The target is a blue (type 1) copper domain-containing protein from a Planctomycetota bacterium, possibly a single domain of it.

Target sequence: MRHSLTGTAMTLIALASTPSLADEFTVELSGLNFVYNGQTNGDIDLVIAPGDSVRWVWVSGSHNVVSGNPDDPDEGEEFFSGVPVPPPAEFLHTFEDAGDFPYHCEIHGGFGMVSTVKVRCPADFNQDLNVNTQDVLAFLNAWTAGEDSADFNSDGTVNTQDVLAFLNAWTSGC

Starting minibinder sequence: QRERKGGYDIRMRVEREGGKIRVRLVYREEGSSEVVEETKVSDDLQELPDFLAEELRGMPRKSQKRAYKEFERKYREVMRRQ

The two are predicted to dock like this:
Amino acid sequence: MRHSLTGTAMTLIALASTPSLADEFTVELSGLNFVYNGQTNGDIDLVIAPGDSVRWVWVSGSHNVVSGNPDDPDEGEEFFSGVPVPPPAEFLHTFEDAGDFPYHCEIHGGFGMVSTVKVRCPADFNQDLNVNTQDVLAFLNAWTAGEDSADFNSDGTVNTQDVLAFLNAWTSGC
Amino acid sequence: QRERKGGYDIRMRVEREGGKIRVRLVYREEGSSEVVEETKVSDDLQELPDFLAEELRGMPRKSQKRAYKEFERKYREVMRRQ
């Protein structure tokens, strides 16, 4: 099961003062469902940044993970976990580019086992796949209102450190 | 013209059986005289596809995918009739 190139961890352990290199998100395969954060299939709202990974973990039933929508001519070309298997199994994929990445199970896709990973640059605050001045306006509106979404550095408070963190990410683009 | 040499011949019947669904799977490797026949009766849409996955394991992906699509089509036909 293990694909060492996709499973190779970034060497982050010695750099205490550097930002985290990448995050990993777990999606479970159970019954007829992809499951994430209590949500299933098309209701899953999974937004990650370029460089982040998704780990699919088989809980019950025979499944696979196939990029694209069922029967797309290019299905499985972006990522493909192999022919369907029962648990235990895991599949790890790292998303390098922003975009929407639909996926499905070949067995259960026709019965609704489909979902999407949304990959967005951190400074794409309005999640429209563009990093531009609309994102600055959206961030500043949320920040001025004290909304939790404006806690850009995730330190639990909304303050000027979040503005600096956002602008730094925004000038980097993606 | 024969794009499926070395594949599998797979036949499937999906029928209502009381309150449940009967799936009868019959298959053989092309060129072989040996036929495998397996049946599953269930009202659970998880158990029926899992039965197929178990029986089809080891076949080429295209053969498995075709069988899953045939199951979906026939299952929907059975559910429409009742």

All structures and outcomes here are computational predictions, judged where the two proteins meet, rather than measurements.

Round 1 is F71I+E72I, in the binder's second helix. F71 packs against the target's F111, and E72 against target G110 and F111. Incorporating the pair is predicted to reduce affinity sharply, and the starting design remains the lead. No reliable bound arrangement emerges. Short, branched isoleucines may cover F111 poorly and are less favorable in a helix, but either substitution could be responsible.

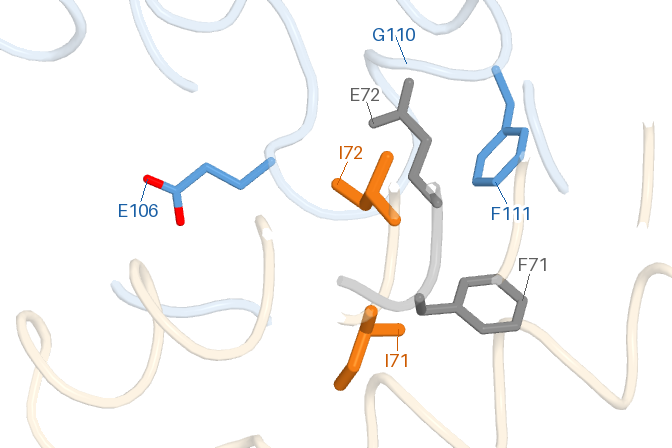
F71I+E72I laid onto the earlier design's pose near target E106, G110 and F111, with old side chains gray, new ones orange and target residues blue. In every panel, a dashed line is a polar contact in that particular model; some don't hold up in repeat predictions, and the text doesn't count them.

Round 2 tries L45E+Q64R. L45, in the loop before the binder's first helix, touches target L32 and F111, while Q64 in the second helix rests on target V83. Basically, the pair pushes predicted binding downward, and is dropped. E45 keeps L32 but loses F111. R64 keeps V83 and forms a salt bridge with target E106, while binder R61 loses both of those partners. The new bridge thus seems only to replace an existing one, as hydrophobic contact is given up at 45.

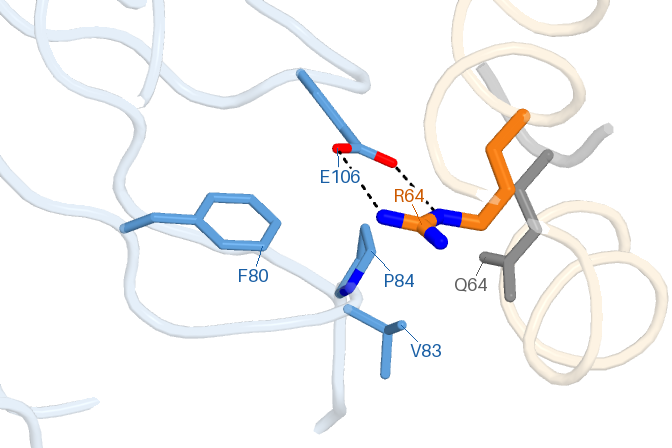
Q64R with target F80, V83, P84 and E106.

Round 3 makes D44S, at a binder loop position with no lasting target contact. According to the prediction, D44S makes the binder better at holding the target, and the variant becomes the current lead. S44 makes no steady contact either, so direct interactions do not explain the gain. Removing a negative charge may help the loop settle next to L45.

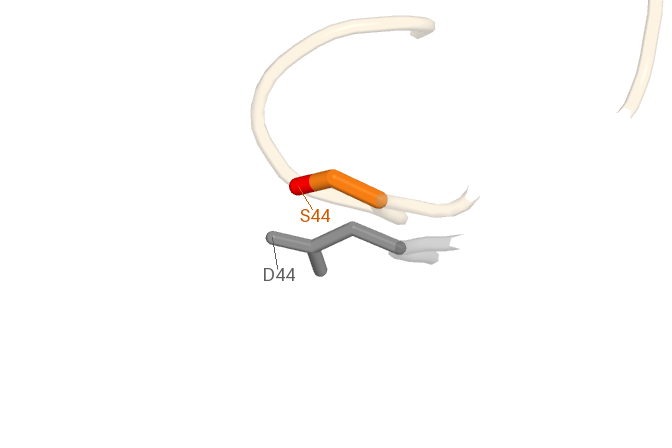
D44S, with no target residue close enough to draw.

Round 4 combines Q46R+E72Y. Q46 in the binder's first helix lies against target G31, and E72 against target G110 and F111. In predicted binding, the variant falls far short of the current lead and is discarded. The complex cannot be placed with confidence. Both new side chains are larger and may crowd these glycine-containing target loops, though their effects cannot be separated.

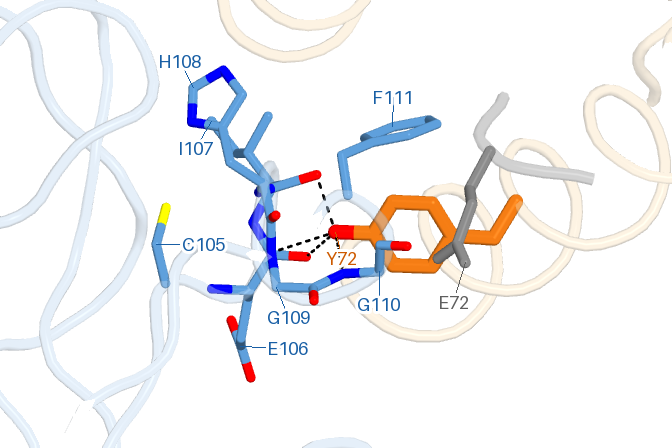
E72Y beside the target stretch from C105 to F111.

Round 5 tests L45Y. In the current lead, this loop leucine packs on target L32 and F111, and its backbone hydrogen-bonds to target H108. Incorporating L45Y is expected to reduce affinity, so leucine stays. Tyrosine still reaches L32 and F111, but the H108 bond disappears, as does one between binder D50 and target S62. The larger ring probably shifts the loop enough to disturb nearby polar contacts.

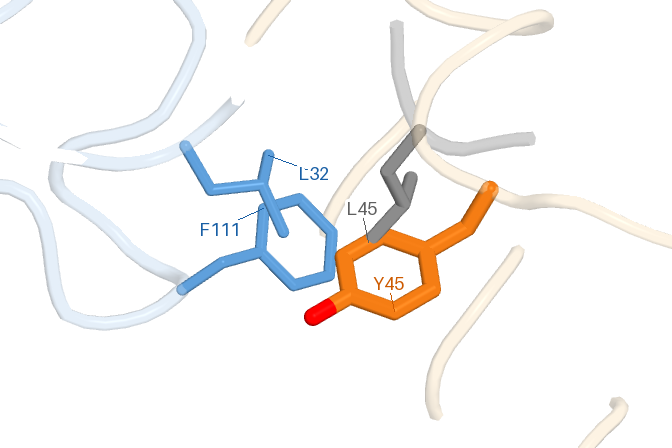
L45Y with target L32 and F111.

Round 6 is Y68H, in the binder's second helix, where the tyrosine spans target P84 and I107. The substitution pushes modelled binding downward and is not kept. Histidine touches I107 but no longer P84. Its smaller, more polar ring is probably a poorer cover for these nonpolar side chains.

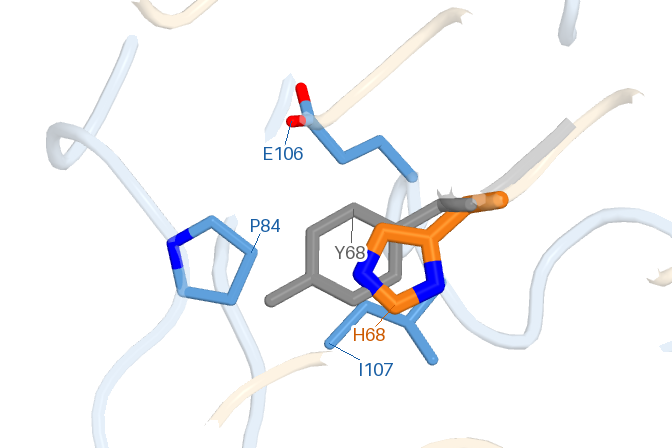
Y68H with target P84, E106 and I107.

Round 7 pairs A53R+K65R. A53 in the binder's first helix only grazes target S62 and P84, and K65 in the second forms a salt bridge with target E75. According to the prediction, the pair makes the binder much worse at holding the target, and the lead is unchanged. No dependable binding mode is found. Since K65R preserves the charge, crowding by a long arginine in place of alanine is a plausible cause, although neither is tested alone.

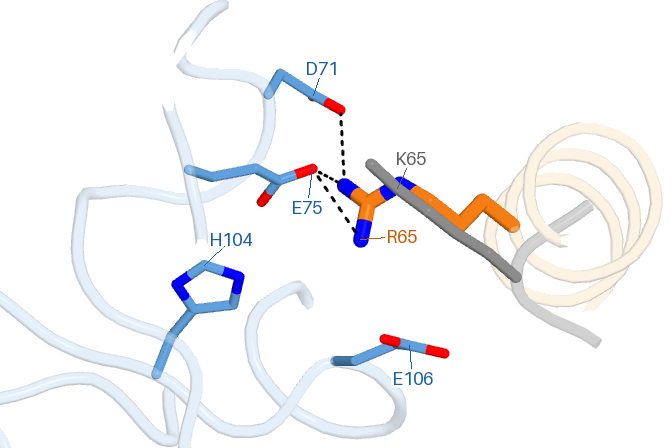
K65R with target D71, E75, H104 and E106.

Round 8 tries Y68M, again replacing the binder ring that lies over target P84 and I107. The variant's computed binding underperforms the current lead by a wide margin, and Y68 is retained. The model gives no trustworthy complex. Together with Y68H, this suggests that neither a small ring nor a flexible hydrophobic chain can replace tyrosine's broad, flat surface.

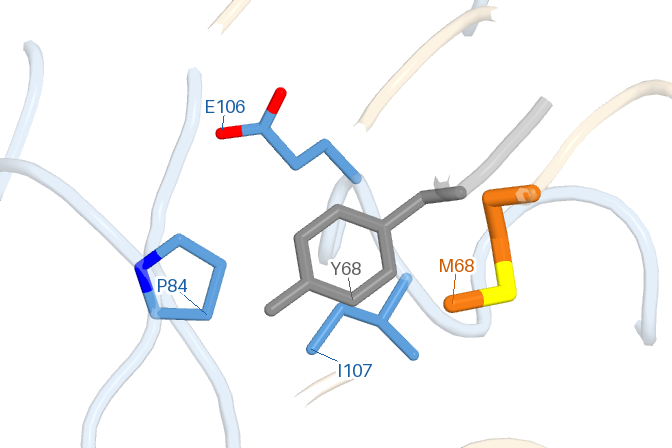
Y68M with target P84, E106 and I107.

Round 9 makes Q46L+M59F. Binder Q46 touches target G31, while M59, in the loop between the binder's helices, has no persistent target contact. Incorporating both is predicted to boost affinity, and the variant becomes the current lead. L46 keeps G31 and also reaches target L32, whereas F59 remains without a steady contact. Leucine packing against leucine is an appealing explanation, but F59 could contribute through the binder's own fold.

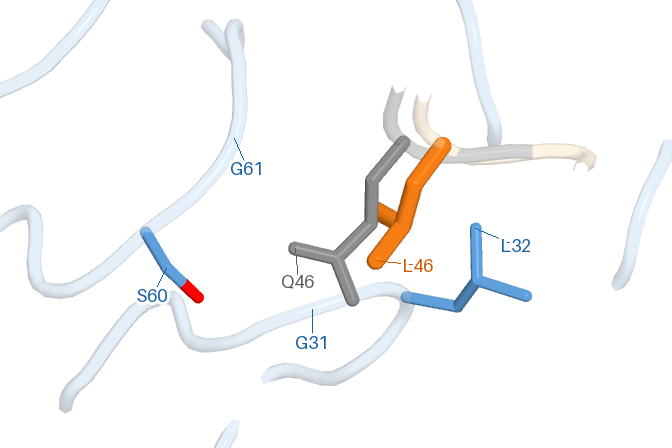
Q46L with target G31, L32, S60 and G61.

Round 10 tests L46H+R57W, both in the binder's first helix. L46 covers target G31 and L32, and R57 brushes target P84, V85 and P86. Basically, the pair drives predicted binding far downward, and is set aside. H46 loses L32, W57 only skims target V83, and binder R61 loses its packing on V83. A polar ring at 46 and a bulky one at 57 may each fit poorly.

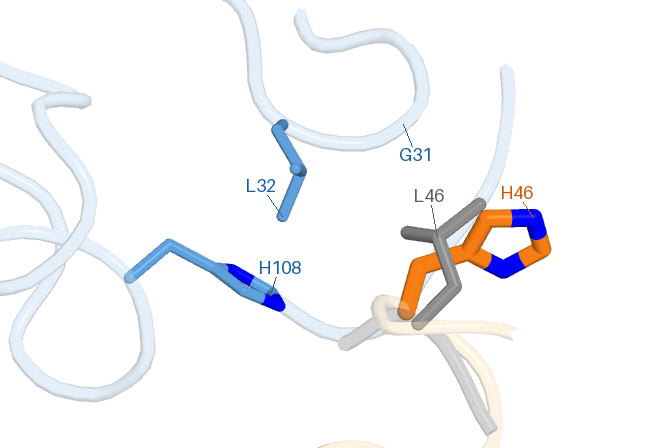
L46H with target G31, L32 and H108.

Round 11 tries L45E by itself, replacing the loop leucine that contacts target L32, F111 and, through its backbone, H108. According to the prediction, the binder becomes much worse at holding the target, so L45 stays. E45 retains only F111. Binder L46 also loses target L32, D50 its bond to target S62, and R61 its packing on target V83. A charge against this hydrophobic patch appears to unsettle the wider interface.

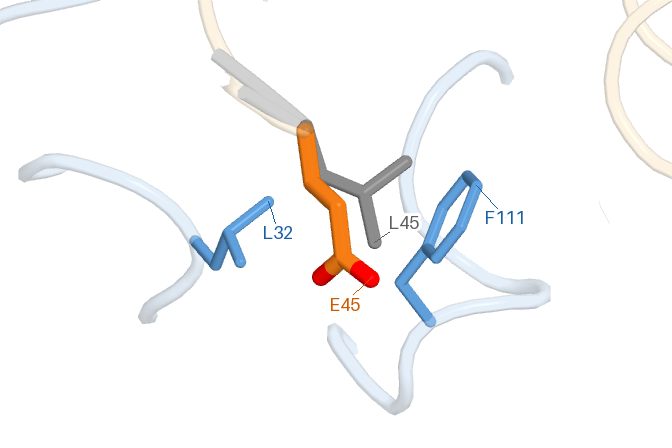
L45E with target L32 and F111.

Round 12 is R76K, toward the end of the binder's second helix. The arginine hydrogen-bonds to the backbone of target G110 and packs on target F111. The variant's predicted binding outperforms the current lead, which it replaces. Lysine makes the same contacts, so they do not account for the improvement. Its slimmer tip may fit more easily while keeping the positive charge and hydrogen-bond donor.

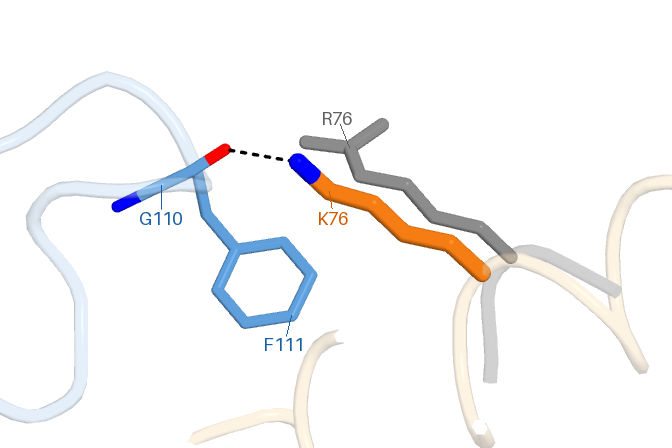
R76K with target G110 and F111.

Round 13 combines R11K+V41E, in the binder's first and third strands, neither in steady contact with the target. Incorporating them is expected to leave affinity about the same, and they are not carried forward. The new side chains also lack steady target contacts, which probably explains the tolerance.

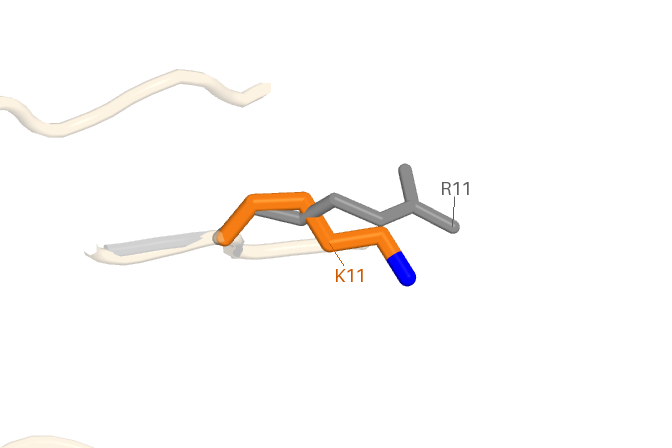
R11K, with no target residue near enough to show.

Round 14 makes K69E+K76M in the binder's second helix. K69 forms a salt bridge with target D71, and K76 bonds to the backbone of target G110 while lying against F111. The pair pushes computed binding steeply downward and is dropped. No convincing docked structure results. Glutamate would repel D71, and methionine's side chain cannot donate a hydrogen bond, so either could contribute.

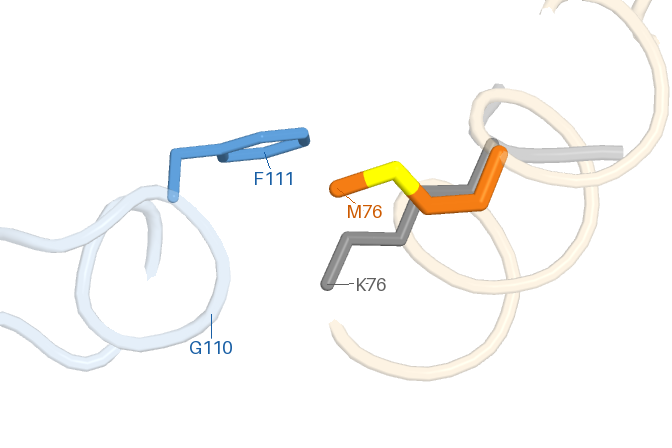
K76M with target G110 and F111.

Round 15 tests R73E, at a position in the binder's second helix with no sustained target contact. According to the prediction, the binder is essentially no better or worse at holding the target, and the lead stands. E73 does not engage the target either, suggesting that a charge reversal matters little where it has no partner.

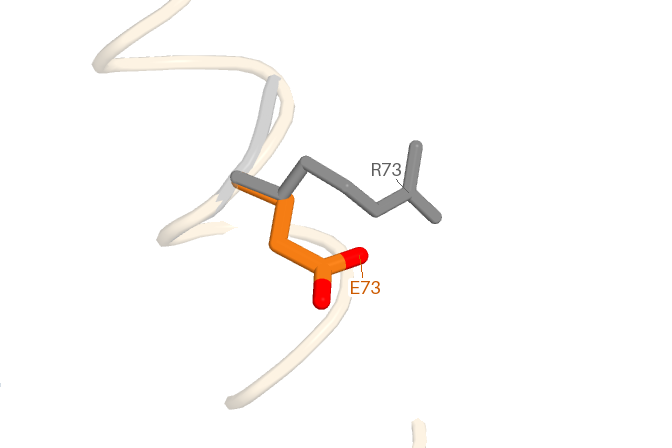
R73E, with no target residue within drawing range.

Round 16 pairs L45H+R57F. Binder L45 contacts target L32, F111 and H108, while R57 in the current lead hydrogen-bonds to the backbone of target P84 and packs on V85. The variant's modelled binding badly underperforms the current lead, and neither substitution is kept. Its placement on the target is uncertain. Histidine brings polarity to a hydrophobic patch and phenylalanine cannot make arginine's hydrogen bond, but their shares of the loss are unknown.

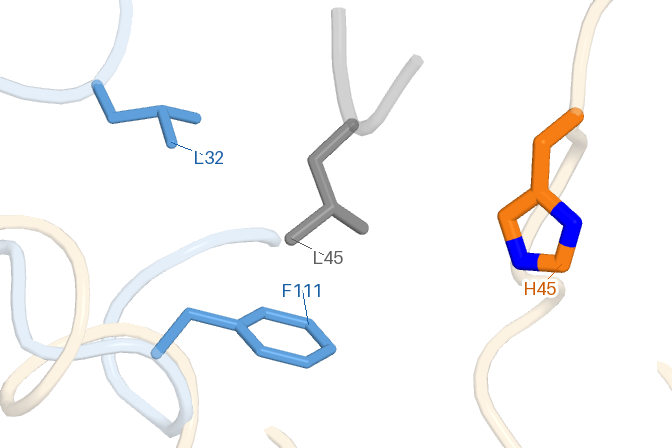
L45H laid onto the earlier design's pose, with target L32 and F111.

Round 17 applies L45E to the lead that now carries K76. Binder L45 still packs on target L32 and F111, with its backbone bonded to H108. Incorporating L45E is predicted to reduce affinity greatly, and leucine remains. This time glutamate touches both L32 and F111, but the H108 bond is gone. Binder L46 loses target L32, D50 its bond to target S62, and Q64 its contact with target V83. Simply touching the patch seems insufficient when the side chain is charged.

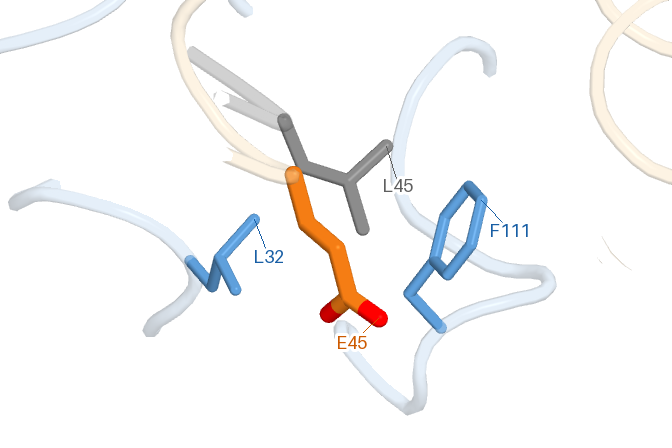
L45E beside target L32 and F111.

Round 18 is D50N+K76Q. D50 in the binder's first helix hydrogen-bonds to both the backbone and side chain of target S62, and K76 engages target G110 and F111. Basically, the pair sends predicted binding far downward, and is not adopted. N50 merely packs on S62, Q76 has no steady contact, and binder R61 and Q64 both lose target V83. Neutral amides seem unable to sustain the charged residues' hydrogen bonds, though neither substitution is isolated.

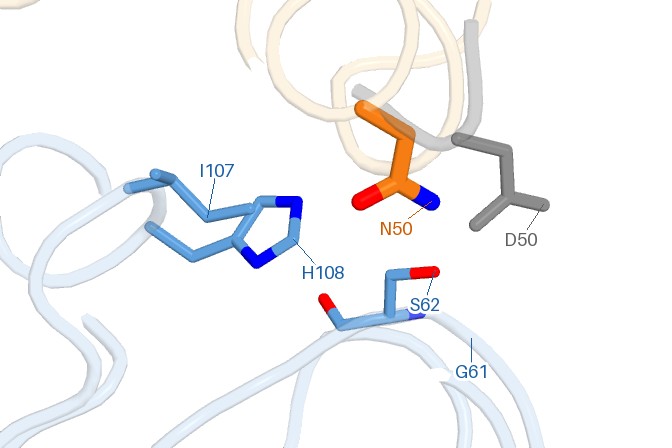
D50N with target G61, S62, I107 and H108.

The best design overall is the round 12 lead, carrying D44S+Q46L+M59F+R76K. It is predicted to bind far better than the starting design, with a confidently modelled interface.

Final sequence: QRERKGGYDIRMRVEREGGKIRVRLVYREEGSSEVVEETKVSDSLLELPDFLAEELRGFPRKSQKRAYKEFERKYKEVMRRQ

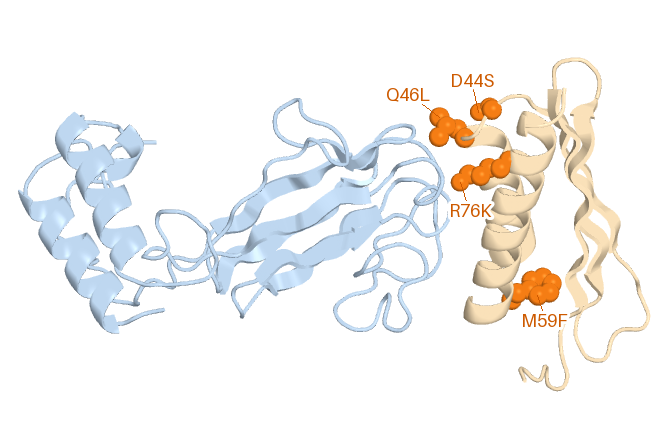
The whole final complex, with the target pale blue, the binder pale orange and side chains that differ from the start as orange spheres.

Against this target's loops, the predictions favor hydrophobic packing supported by well-placed polar contacts. The clearest preferences are leucine at binder 45, over target L32 and F111, and tyrosine at binder 68, over target P84 and I107. Lysine is favored over arginine at binder 76, beside target G110, and serine over aspartate at binder 44. Leucine at binder 46 extends the packing to target L32, though its gain comes together with F59.

The other interface residues are changed only in pairs or not at all, so the case for keeping them is less direct. Binder F71, E72 and Y75 surround target F111, P49 rests on target I107 and H108, and Q64 on target V83. Binder D50 hydrogen-bonds to target S62, and R57 to the backbone of target P84. The positive side chains of binder R61, K65 and K69 meet target E106, E75 and D71, respectively.

The predictions argue against acidic or aromatic residues at binder 45 and against histidine or methionine at 68. More tentatively, they discourage replacing 71 and 72, adding bulk at 53, placing rings at 57, and removing or reversing the charges at 50, 69 and 76. Binder positions 11, 41 and 73 appear tolerant of the changes tried.